# Fitting a nanobody to an LptE family protein

A tryptophan sits at the very end of our target's chain, offering a broad aromatic face to a binder. The target is an LptE family protein from unclassified Flavobacteriales, and the binder is a nanobody.

Target sequence: MKKFLYIPLILILSSCGFYTFSGASINADIKNIKIGYFINEAENFKANLDRDITQKLTDFIIEQTDLSVNSNNYEIEINGKIISYDISPISISSNDFANQNRLSISVNVDFKNYINEKENYNQNFTRYVDYKSDQNLEEIESELTDQILEEICVDIFNKTFVNW

Starting nanobody: QVQLVETGGGLVQAGGSLRLSCAASGNFLSLYKLGWFRQAPGKQRELVAAIIGESFKIYADSVKGRFTISRDNTKGSVYLQMNSLKPEDTAVYYCAAKEDTEDDEPKTYWGRGTQVTVSS

Predicted complex (target, then binder):
């Protein structure tokens, strides 16, 4: 009885033919992504915006996909740059004593798919948040930019992987 | 060309499971994006799950951990295993596929959809 238990288990573990068949892949596949560090080209900018968007996008892709980030071996590549950081006054309501300001961030993204070049794109992504003009921007800026960058990362993700 | 036919929809109690199947006729191996979308009444169509190439999978946040997409190249089929179903999963589910061609705009194929209803 013991000899029969050990013999079948050893044969199963030693089956190279079965393992090779189940593990074979003959088609190119997307497993690795290169995420380039975002270049800040905005004239009016917040410190570390380039690091923040690069990290948020990287974290978002790791959380939402099974891709590995690999700068040396990749099938797809995202490169981006921050092209504007703009604060503009806006006036919305006759009943509001304080006007609002609009903080707007735009990025340009260049996406390359080396397996299927028809998926390549170069596109701008813009998001904004409005805040009361009597608020101290220095106190709230990190929260506002964090919100904007998260929305931009969702837009990049949807364009890259979700739109059909 | 390619035709997509969904099966496996129906009525199920909350917490239950369903398995959707999408059979593709024609050149299945030319399809490099395969996926499931859903549309609830009064809402826009949304991605549920996709498989790009052989193994790259994407899930909507609302279904992550509960739904599983898979493909069977031998049968020319894509599947959606739906576990722990909730009333908010009630929708028409559509199979979709995109062809890997040299054409300027790769063709996107859509099935007719299958109704999934999750009762509380």

Everything we say about structures and binding comes from computation, not measurement. Numbering runs sequentially along each chain, without an antibody scheme.

That tryptophan, W164, starts out against the binder's K33, F37 and A96. We compare each design with the best so far, which we call the reference.

## 1. D100S

We begin in the binder's CDR3, where D100 grazes target N116. With D100S, the predicted interface is better than the reference's, so we keep it.

Serine hydrogen-bonds to N116, perhaps because a small neutral group fits more easily. Binder Y32 trades its hydrogen bond to target E119 for one to N113, and binder D104 gains a salt bridge with target K118.

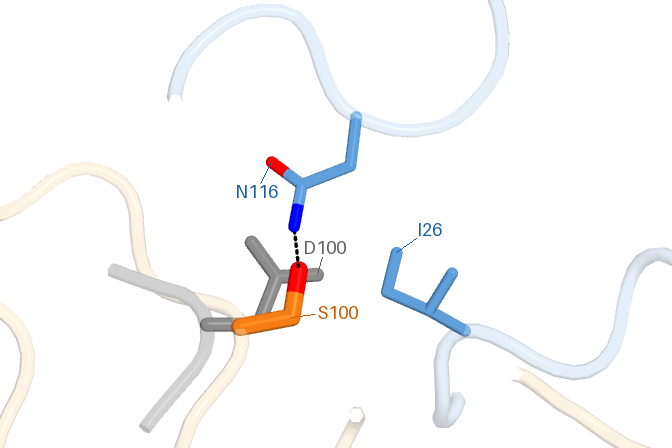
D100S near target I26 and N116, with the old side chain gray, the new one orange and target residues blue. Dashes in these pictures mark polar contacts in a single prediction; the text counts only contacts that most of the models share.

## 2. Y32L

Binder Y32, in CDR1, makes that N113 bond and rests against target N116 and E119. Y32L is predicted to leave the binder far less able to bind.

No reliable pose emerges. Leucine is greasy, but probably cannot replace a flat ring with a polar tip.

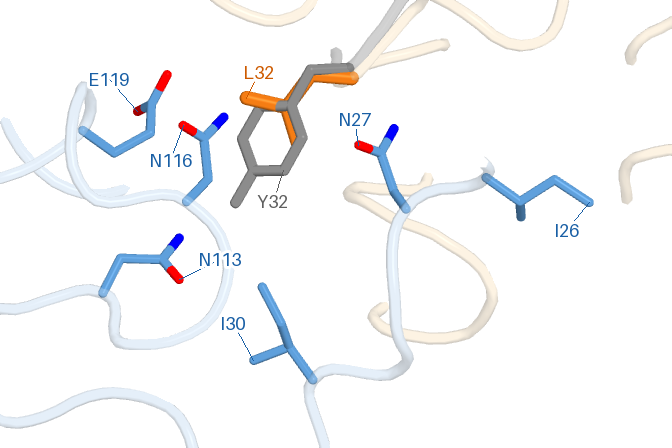
Y32L with target I26, N27, I30, N113, N116 and E119.

## 3. L34P

Nearby in CDR1, binder L34 only brushes target W164. Introduce L34P and you get a steep decline in predicted binding.

The model cannot place this binder confidently. Proline lacks a backbone NH and may distort the nanobody's own fold.

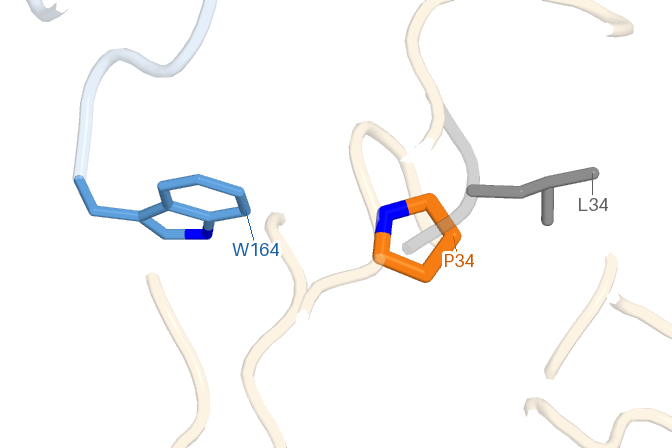
L34P beside target W164.

## 4. S55Y

In CDR2, binder S55 hydrogen-bonds to target D29. With S55Y, the modelled interface is worse than the reference's.

The pose is uncertain. Tyrosine keeps a hydroxyl, but its ring may be too bulky here.

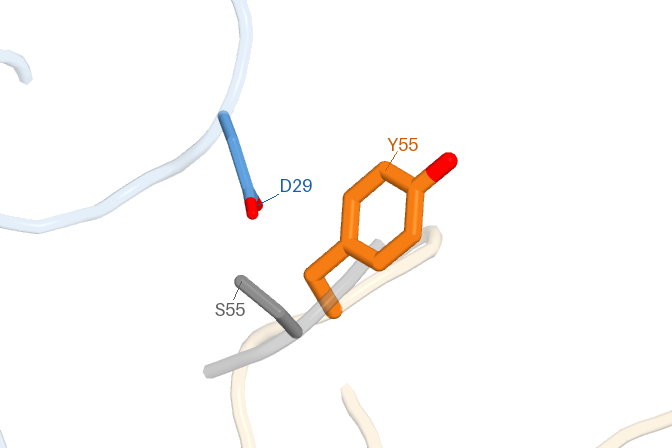
S55Y beside target D29.

## 5. L29V

Binder L29, in CDR1, lightly touches target I26. L29V is expected to leave the binder about as able to bind, so the reference stands.

Valine packs against I26, suggesting that either hydrophobic side chain will serve.

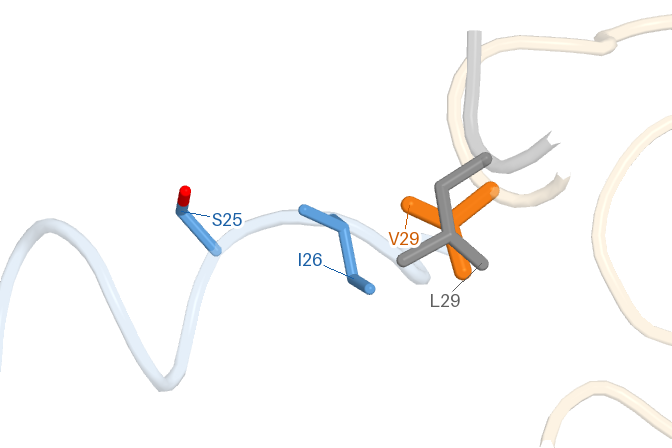
L29V with target S25 and I26.

## 6. Y32S

Back to binder Y32, which meets target N113, N116 and E119. Introduce Y32S and predicted binding falls sharply.

We get no trustworthy pose. A hydroxyl without the ring presumably has neither the reach nor the packing surface.

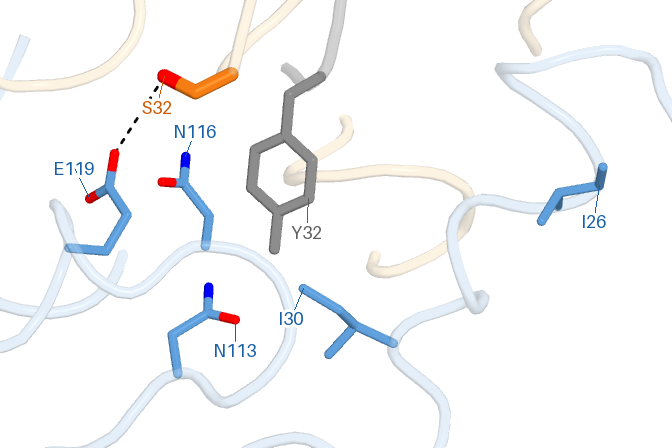
Y32S with target I26, I30, N113, N116 and E119.

## 7. T101D

Binder T101, in CDR3, now just skims target K118. With T101D, the predicted interface roughly equals the reference's, and we keep threonine.

Aspartate finds no lasting partner, and binder D104 loses its salt bridge to K118. Putting an acid near a lysine does not guarantee a pairing.

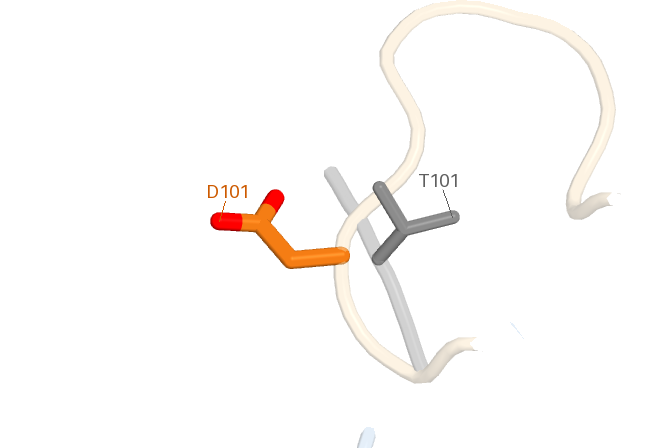
T101D, with no target residue close enough to draw.

## 8. F56L

Binder F56, in CDR2, lies against target I30, T65, L67 and F161, a largely hydrophobic patch. F56L is predicted to leave the binder better able to bind, and becomes the reference.

Leucine keeps all those contacts except T65, while binder Y32 gains I30. A smaller hydrophobic group may let the surfaces settle closer.

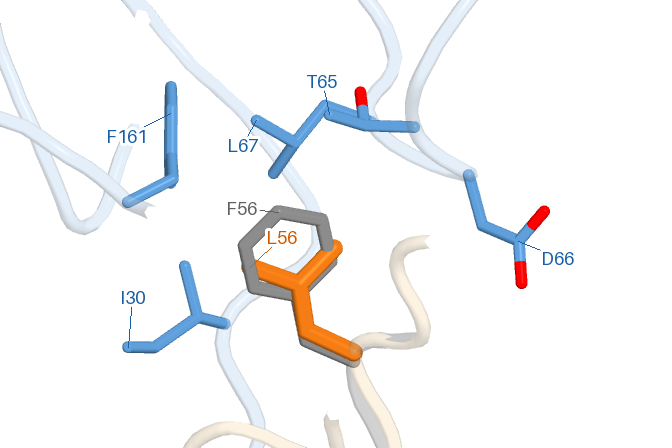
F56L with target I30, T65, D66, L67 and F161.

## 9. I58V

Also in CDR2, binder I58 presses on target T65, F157 and F161. Introduce I58V and you get an improvement in predicted binding, which we carry forward.

Valine keeps those partners. Binder K57 and Y59 now form backbone-to-backbone hydrogen bonds with target D66 and Q64, respectively, although binder L56 loses F161 and binder D61 loses its bond to Q64. Removing one carbon seems to let the backbones meet.

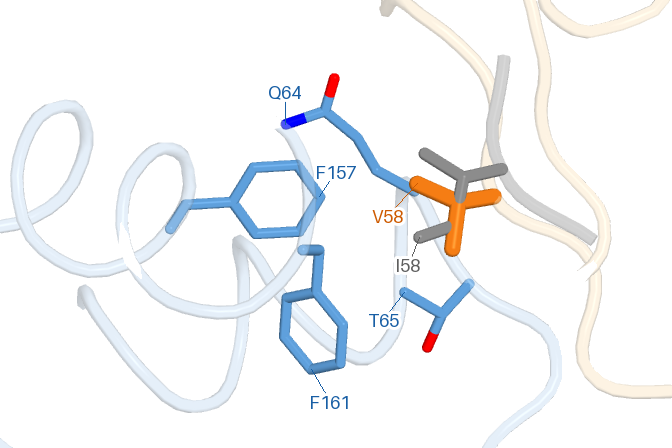
I58V with target Q64, T65, F157 and F161.

## 10. L56F

Binder L56 now contacts target I30 and L67, and L56F restores the original ring. The predicted interface is far worse than the reference's.

Phenylalanine regains target T65 and F161, but binder K57 loses its bonds to D66 and binder V58 loses T65. The ring probably props the backbones apart, so touching more residues need not help.

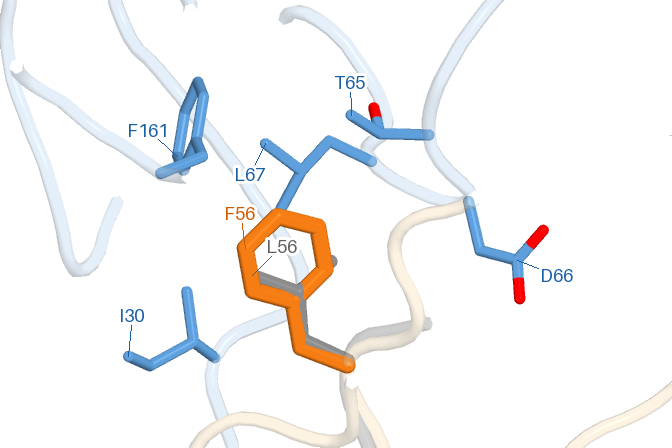
L56F with target I30, T65, D66, L67 and F161.

## 11. L56G

L56G removes the binder side chain resting on target I30 and L67. This is expected to leave the binder much less able to bind.

Glycine hardly reaches the patch, and new contacts from its neighbors to target D29 and D66 do not compensate. The position appears to need filling, with leucine the best fit of those tried.

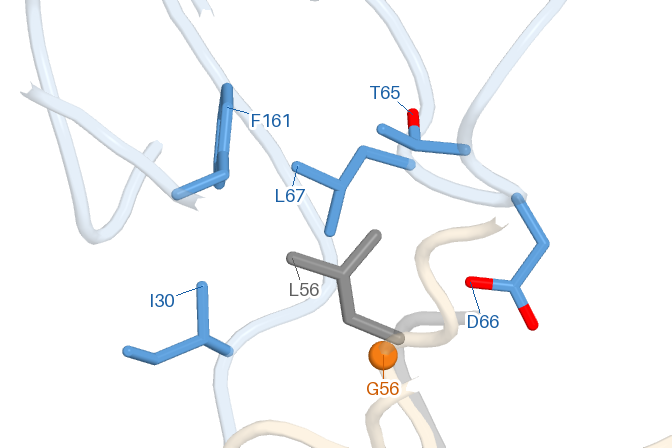
L56G with target I30, T65, D66, L67 and F161.

## 12. D104A

Binder D104, in CDR3, forms the salt bridge with target K118. Introduce D104A and you get no real shift in predicted binding, so aspartate stays.

Alanine only grazes K118. As design 7 suggested, this bridge seems dispensable, perhaps because water competes for both charges.

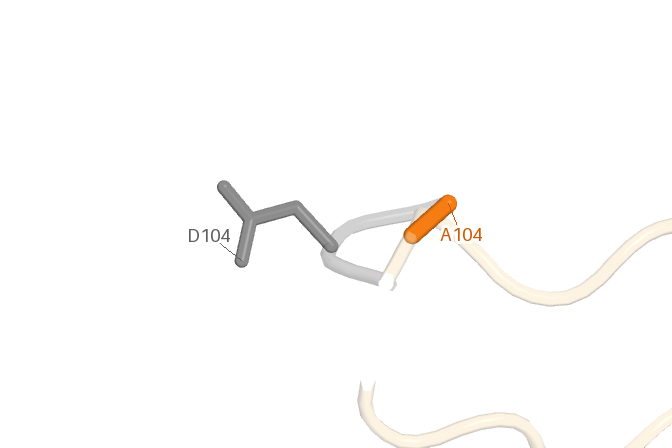
D104A, with the old binder laid onto the new pose and no target residue close enough to draw.

## 13. S100G

In CDR3, binder S100 by now only brushes target N116. With S100G, the modelled interface is better than the reference's, and we adopt it.

Glycine bonds backbone to backbone with target A24. Binder L31 does likewise with target I26, while binder F28 packs on I26 and Y32 on A24. Binder I52 loses target F161, and S55 loses its D29 bond. Dropping the side chain plausibly makes room for the target's A24–I26 loop.

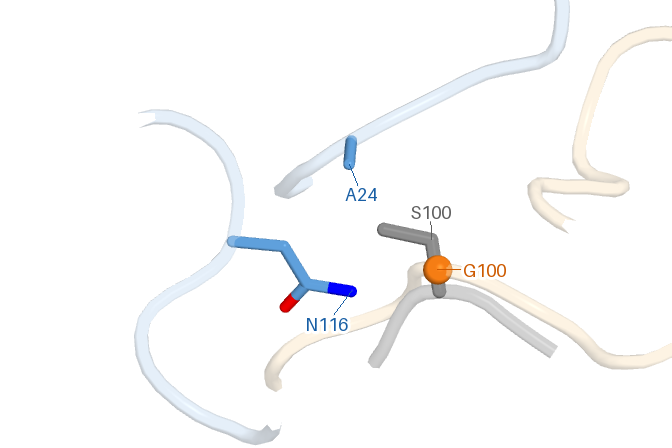
S100G with target A24 and N116.

## 14. V58I

Binder V58 sits against target T65, F157 and F161. V58I is predicted to leave the binder less able to bind.

Isoleucine touches the same residues, so the contacts do not explain the loss, though it agrees with design 9.

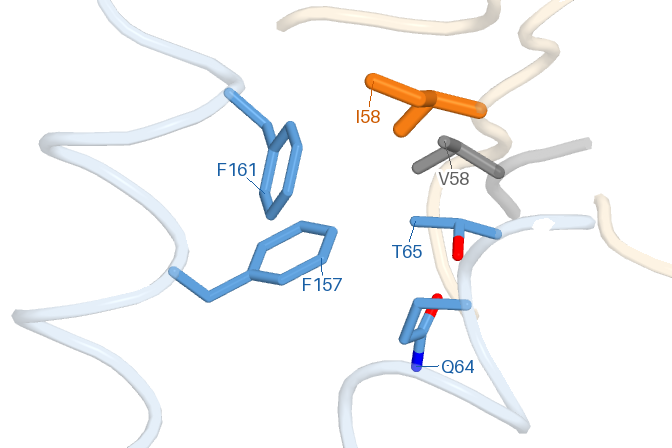
V58I with target Q64, T65, F157 and F161.

## 15. S55L

Binder S55 now lies loosely beside target A28 through K31, and D66. Introduce S55L and you get a large decline in predicted binding.

Leucine packs against target D29, a poor partner for a greasy group, and the CDR1 contacts gained in design 13 disappear. As with tyrosine, bulk may be the trouble.

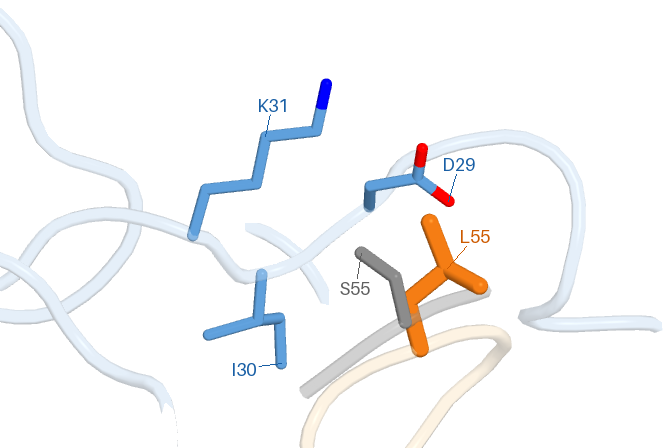
S55L with target D29, I30 and K31.

## 16. Y32F

Binder Y32 now packs on target A24, A28, I30, N116 and E119, and bonds to N113. With Y32F, which removes only the hydroxyl, the predicted interface is worse than the reference's.

The ring keeps I30, N116 and E119 and gains I26, but loses A24, A28 and the N113 bond. Alongside leucine and serine, this suggests that ring and hydroxyl both contribute.

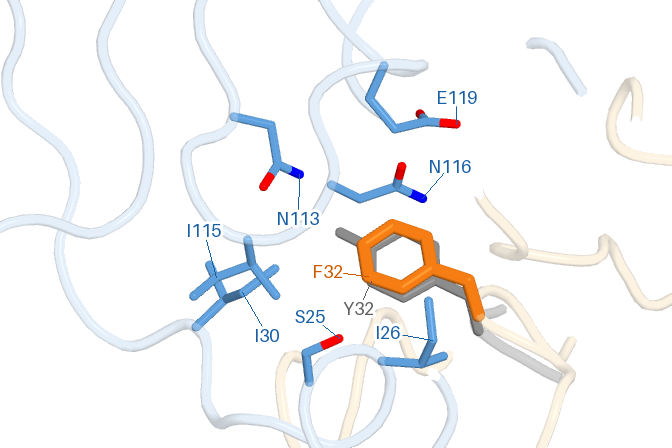
Y32F with target S25, I26, I30, N113, I115, N116 and E119.

## 17. A50I

Binder A50, in CDR2, tucks against target W164. A50I is expected to leave the binder far less able to bind.

Isoleucine adds target V162, and binder I52 regains F161, but the CDR1 contacts from design 13 are lost. Extra bulk here probably shifts the binder off the target's loop.

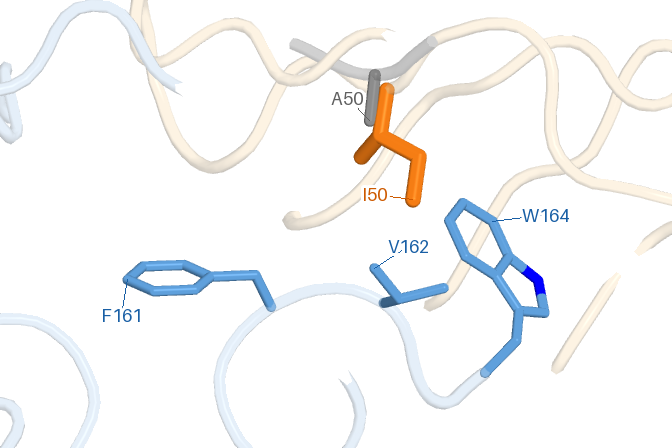
A50I with target F161, V162 and W164.

## What this target wants

The best design is number 13, which carries D100G, F56L and I58V relative to the start. Its modelled interface is confident, and its predicted binding is far better than the starting nanobody's.

Final nanobody: QVQLVETGGGLVQAGGSLRLSCAASGNFLSLYKLGWFRQAPGKQRELVAAIIGESLKVYADSVKGRFTISRDNTKGSVYLQMNSLKPEDTAVYYCAAKEGTEDDEPKTYWGRGTQVTVSS

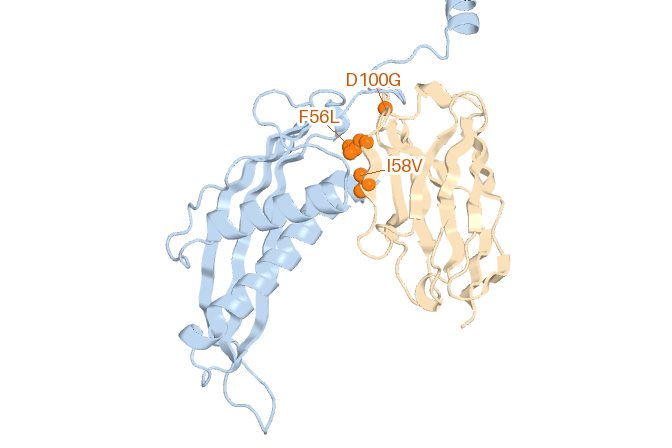
The final complex, with the target pale blue, the binder pale orange and side chains that differ from the start as orange spheres.

The predictions favor a close approach, with backbone hydrogen bonds from binder L31, E54 and G100 to the target's A24–A28 loop, and from binder K57 and Y59 to target D66 and Q64.

They favor tyrosine at binder position 32, reaching target N113, and glycine at 100. The hydrophobic patch around target I30, L67, F157 and F161 suits modest side chains: leucine at binder 56 and valine at 58. Target W164 is cradled by binder K33, F37, A50, A96 and K98, with K33 also pairing with target E119, though of these only A50 was varied.

Binder positions 29, 101 and 104 tolerate the edits tried. The predictions argue against proline at 34, losing the ring at 32, emptying 56, and adding bulk at 50, 55, 56 or 58.